# A minibinder on the helical face of S23 ribosomal protein

The only tryptophan in the bacterial S23 ribosomal protein sits toward one end of the helical surface targeted here. From it, the site runs past a methionine to a tyrosine with lysines nearby, and a neighbouring helix forms one flank.

Target sequence: MIQSYKDLNVWKEAMSLVTDVYKATKLFPREEIYGLTSQMRRAAVSVPSNIAEGHQRHTTPQFLQFLSIARGSLGELETQIMIAHRLDYINLNHQNQMLQQAQKVGNLMGD

Starting minibinder, 64 residues: GLEETRKERLSVAEILLAAGKEANNPLMRKLAASSEKYIRQLKEAKSEEELEELKEAFEEKNGL

All structures and outcomes here were predicted rather than measured, and real binding may differ.

## Design 1: L27Q

In the starting binder, Leu27 of helix 2 lay against the target's Ala52 and Gln56. With glutamine there, the design far outperformed the start in silico and became the working design. Gln27 kept both partners and reached target Tyr5. Elsewhere, binder Asn25 gained a hydrogen bond to the backbone of target Ser49, while Met28 and Leu31 settled against the target's Trp11 and Met15, respectively. The benefit may have come from this closer seating of the whole segment.

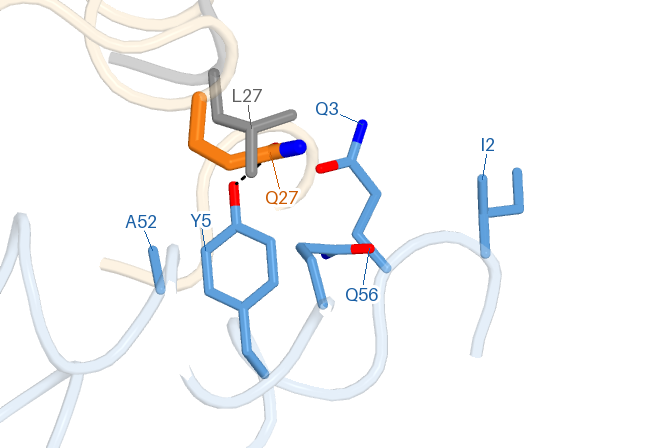
L27Q near target Tyr5, Ala52 and Gln56, with the old side chain gray, the new one orange and target residues blue. These views use one predicted model apiece and draw its polar contacts as dashes; the text follows the consensus of the predictions, so the two can differ.

## Design 2: S11E, L16Y and N62M

On binder helix 1, Ser11 grazed target Lys26, and Leu16 brushed Met15 and Thr19. Asn62, on helix 3, made a backbone hydrogen bond to target Trp11. Together the mutations outperformed the working design in silico, and all three were carried forward.

Glu11 formed a salt bridge with Lys26, and Tyr16 rested more fully on Met15 and Thr19. Met62 only skimmed target Leu8 and Trp11. Binder Pro26 picked up target Gln56, while Glu22 lost target Arg42 and Gly63 lost its backbone hydrogen bond to Trp11. The charge pair and broad aromatic ring plausibly helped, but the credit could not be divided.

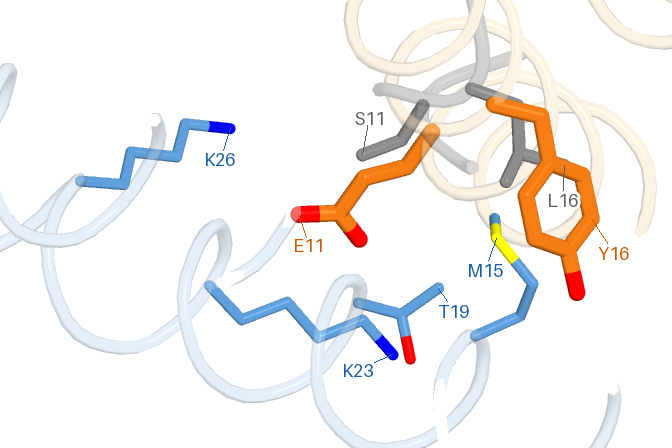
L16Y and S11E with target Met15, Thr19, Lys23 and Lys26.

## Design 3: A18E, E22S and Q27H

In the working design, Ala18 and Glu22 of helix 1 met target Tyr22 and Val45, respectively, and Gln27 now lay against Trp11 and Ala52. This combination underperformed in silico and was dropped. Glu18 stayed on Tyr22, Ser22 hydrogen-bonded to target Ser49, and His27 retained only Trp11. Perhaps the new bond did not repay the lost packing.

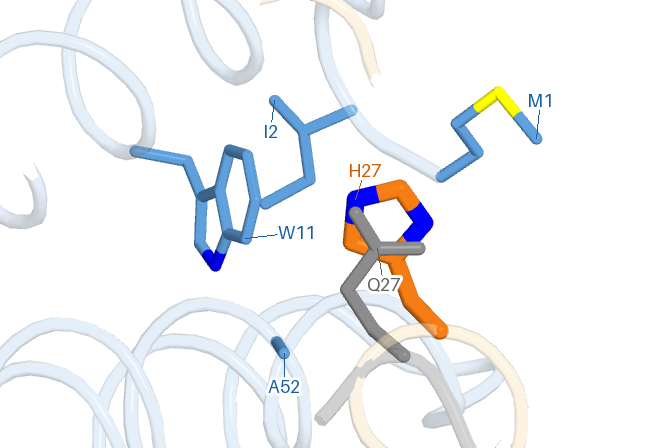
Q27H with target Met1, Ile2, Trp11 and Ala52.

## Design 4: V12R

Val12, on binder helix 1, made only glancing contact with target Lys23. Arginine underperformed the working design by a wide margin in silico, and the binder could not be placed reliably. A long, positive side chain beside a lysine may have brought both crowding and repulsion.

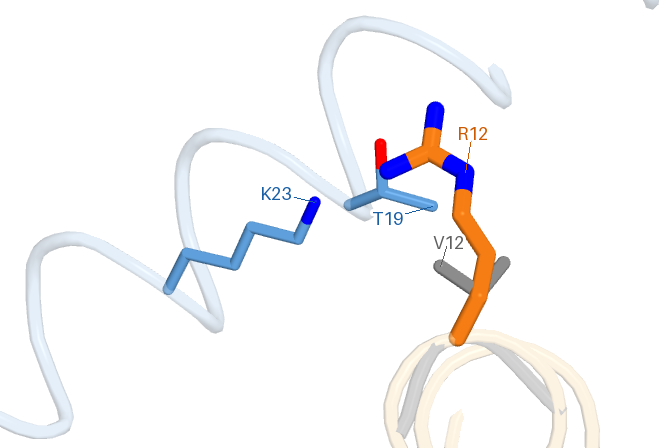
V12R laid onto the working design's pose, beside target Thr19 and Lys23.

## Design 5: Q27F

Phenylalanine replaced the binder's Gln27, which rested on target Trp11 and Ala52. The variant roughly matched the working design in silico, so glutamine stayed. The ring kept the same partners, although binder Leu31 lost touch with target Met15. Since a nonpolar ring served about as well, polarity alone seemed unlikely to explain glutamine's advantage over leucine.

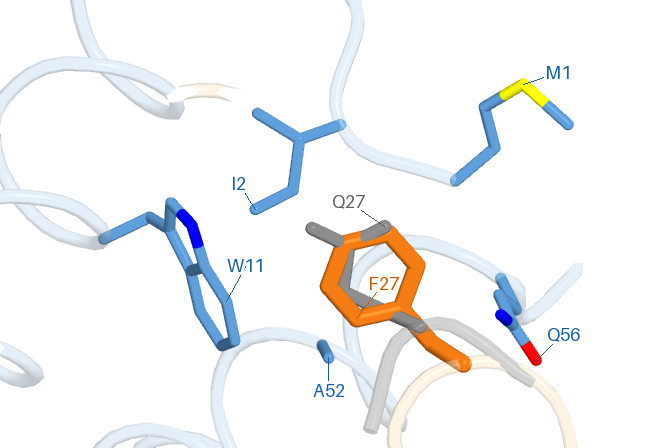
Q27F among target residues including Trp11, Ala52 and Gln56.

## Design 6: V12W

Binder Val12, at the fringe of target Lys23, became tryptophan. In silico, this greatly underperformed the working design. Trp12 did pack against target Thr19 and Lys23, so the contacts did not explain the loss. Taken with arginine, it suggested that this position tolerates bulk poorly.

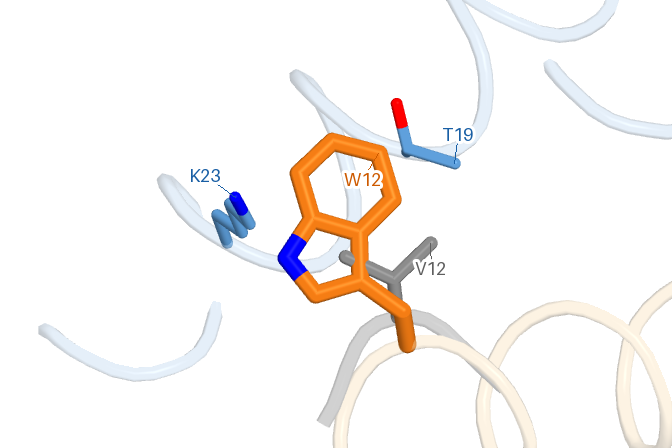
V12W with target Thr19 and Lys23.

## Design 7: E11I, A19L and Q27F

Binder Glu11 paired with target Lys26, Ala19 of helix 1 sat against Val45, and Gln27 contacted Trp11 and Ala52. The triple mutant heavily underperformed the working design in silico and had no dependable docked position. Q27F alone had been neutral, which pointed toward the lost charge pair, crowding by Leu19, or both.

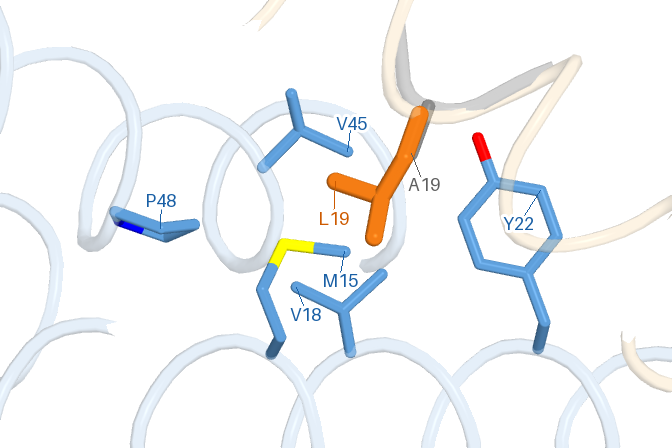
A19L superposed on the working design's pose, with target Met15, Val18, Tyr22, Val45 and Pro48.

## Design 8: I15Q

Ile15 of binder helix 1 nestled among the target's Thr19, Tyr22 and Lys23. Glutamine here underperformed the working design severely in silico, leaving the binding arrangement uncertain. A methyl group, an aromatic ring and a lysine's hydrocarbon stem can form a greasy niche, which probably suited isoleucine better than an amide.

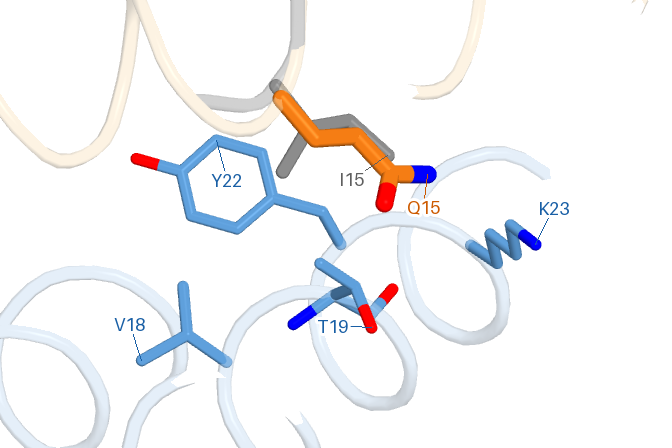
I15Q overlaid on the working design's pose, with target Val18, Thr19, Tyr22 and Lys23.

## Design 9: E11Y

Tyrosine took the place of binder Glu11, the salt-bridge partner of target Lys26. The result far underperformed the working design in silico. Tyr11 lay along target Lys23 and Lys26, but that packing apparently could not substitute for a complementary charge.

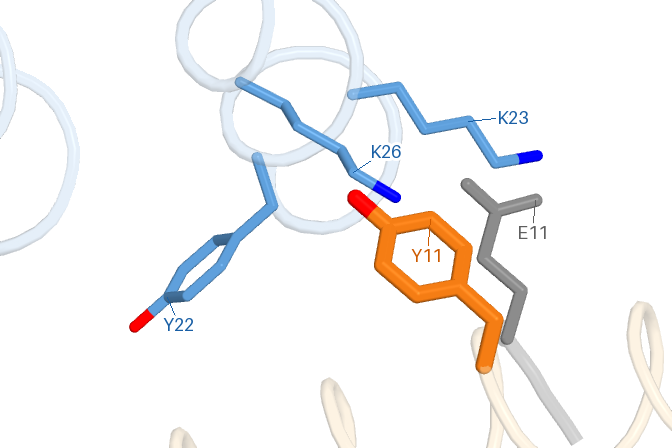
E11Y with target Tyr22, Lys23 and Lys26.

## Design 10: G63L

Gly63, in the binder's terminal loop, lightly brushed target Leu8, Trp11 and Lys12. With leucine, the design underperformed sharply in silico. Leu63 contacted Leu8 and binder Met62 packed against Trp11, but Asn25 lost its bond to the target's Ser49 backbone, Pro26 left Gln56, and Gln27 left Trp11. Accommodating a side chain in the tail may have shifted the binder off these other contacts.

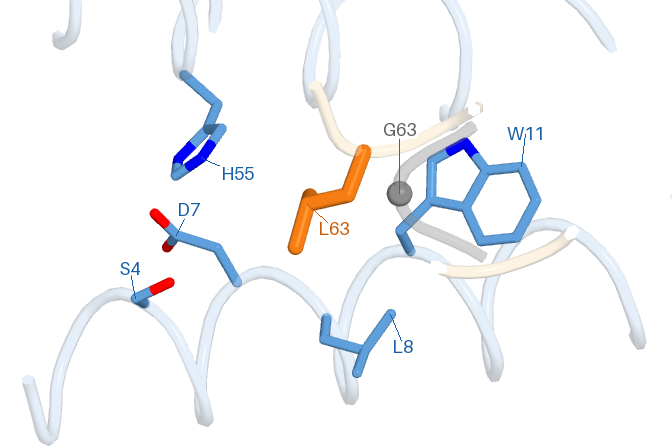
G63L with the old binder laid onto the new pose, near target Asp7, Leu8 and Trp11.

## Design 11: E11L

Binder Glu11, still paired with target Lys26, was exchanged for the similarly sized leucine. This underperformed the working design in silico by a large margin, and no trustworthy pose emerged. As with tyrosine, the missing negative charge was the likeliest cause.

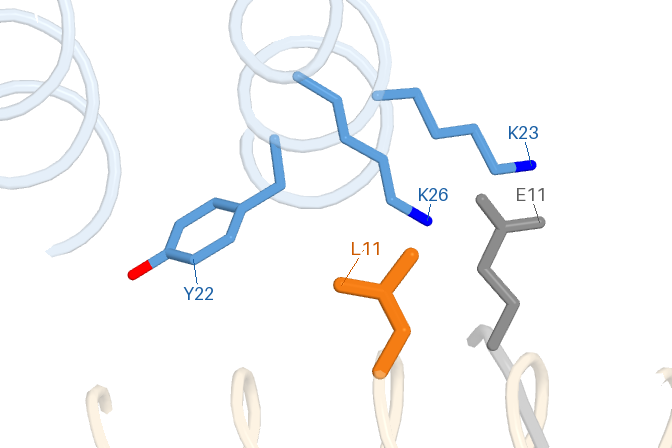
E11L with target Tyr22, Lys23 and Lys26.

## Design 12: L64E

The binder's C-terminal Leu64 covered target Trp11 and Met15. Its glutamate variant greatly underperformed the working design in silico. Glu64 found no lasting partner, the Glu11 salt bridge broke, and binder Pro26 and Gln27 lost target Gln56 and Trp11, respectively. A carboxylate prefers water to a nonpolar patch, so the mutation probably released an anchor that steadied the wider interface.

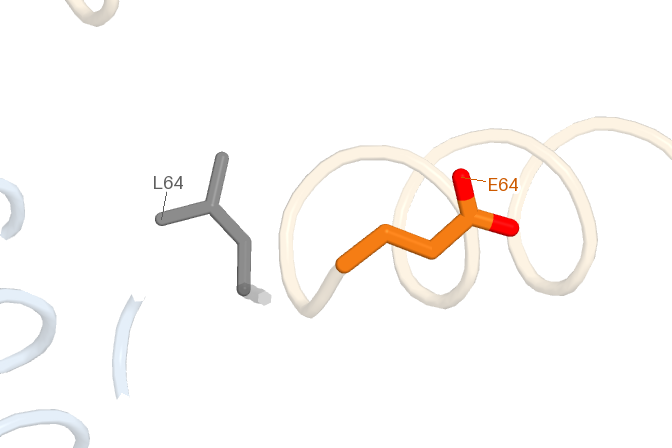
L64E with the old binder laid onto the new pose and no target residue near enough to draw.

## Design 13: L31P

Leu31, within binder helix 2, leaned on target Met15. In silico, proline underperformed the working design heavily, with no reliable placement on the target. Proline lacks the amide hydrogen needed for helical bonding, so it may have distorted the helix besides removing a hydrophobic contact.

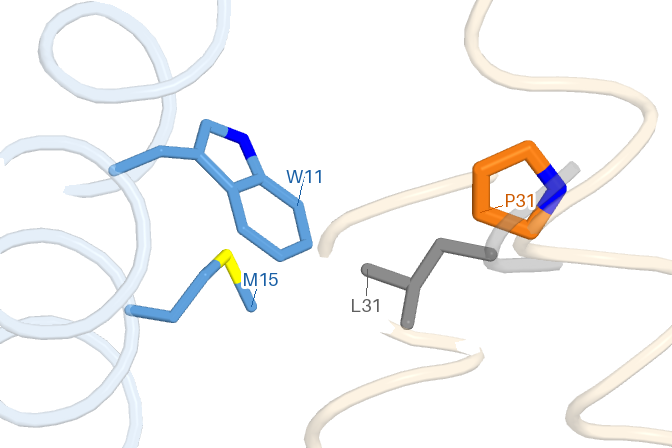
L31P laid onto the working design's pose, with target Trp11 and Met15.

## Design 14: Y16N, Q27I and E44A

Binder Tyr16 lay across target Met15 and Thr19, Gln27 met Trp11 and Ala52, and Glu44 of helix 2 had no consistent target partner. The set far underperformed the working design in silico, and its docking was unresolved. Losing the aromatic surface or putting a β-branched residue at position 27 could have been responsible, but no mutation was tested alone.

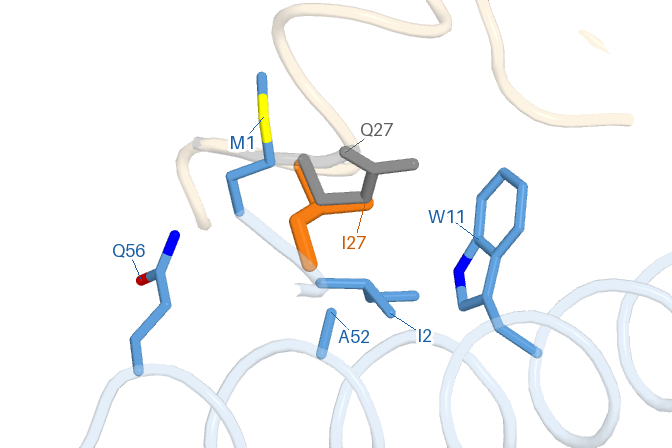
Q27I superposed on the working design's pose, near target Trp11, Ala52 and Gln56.

## Design 15: K7A

Lys7, early in binder helix 1, made no persistent contact with the target. The alanine variant outperformed the working design in silico and replaced it. Ala7 had no steady partner either, so contacts offered no explanation. Alanine may have stabilized the helix, or removed an unfavorable positive charge on the approach to the target's lysines.

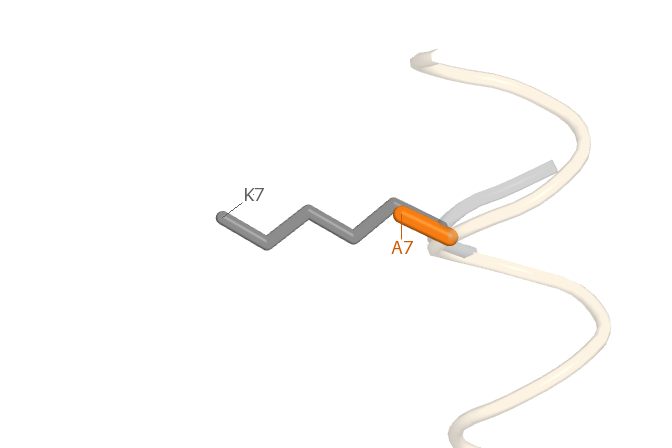
K7A, with no target residue near enough to draw.

## Design 16: A18S

The methyl group of binder Ala18 sat against target Tyr22. Adding a hydroxyl gave a variant that underperformed the working design in silico. Ser18 still touched the tyrosine, but a backbone hydrogen bond from binder Met62 to target Trp11, present in the working design, disappeared. Partly burying a polar group may have been costly, consistent with the earlier combination containing A18E.

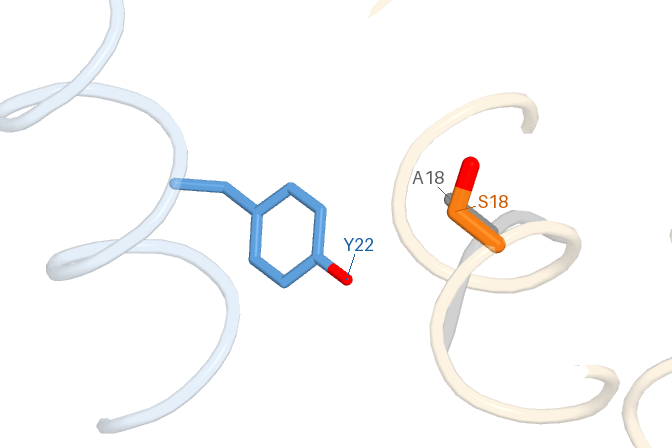
A18S with target Tyr22.

## What the target wants from a binder

Design 15 was the best overall. It carried K7A, S11E, L16Y, L27Q and N62M, far outperformed the start in silico, and had a confidently predicted interface.

Final sequence: GLEETRAERLEVAEIYLAAGKEANNPQMRKLAASSEKYIRQLKEAKSEEELEELKEAFEEKMGL

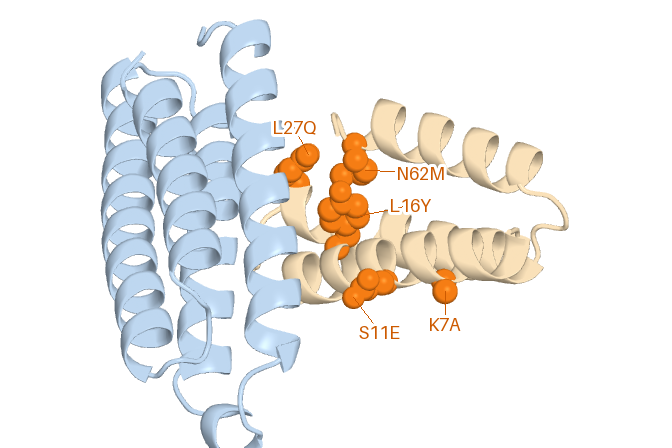
The final complex, with the target pale blue, the binder pale orange and side chains that differ from the start as orange spheres.

On binder helix 1, the predictions favored glutamate at position 11 opposite target Lys26, hydrophobic Ile15 among target Thr19, Tyr22 and Lys23, and a small, nonpolar Ala18 against Tyr22. Binder Tyr16 and Ala19 extended this surface, though neither position was varied alone. Off the interface, alanine was preferred to lysine at position 7.

Around target Trp11 and Met15, the predictions favored leucines at binder positions 31 and 64, with glutamine or phenylalanine at 27. Binder Met28 on Trp11 and the hydrogen bonds from Asn25 to target Ser49 supported this region but were never varied.

The changes to avoid, as modelled, were bulk at binder positions 12 and 63, loss of the negative charge at 11, polar groups at 15 and 18, proline at 31, and an acidic side chain at 64.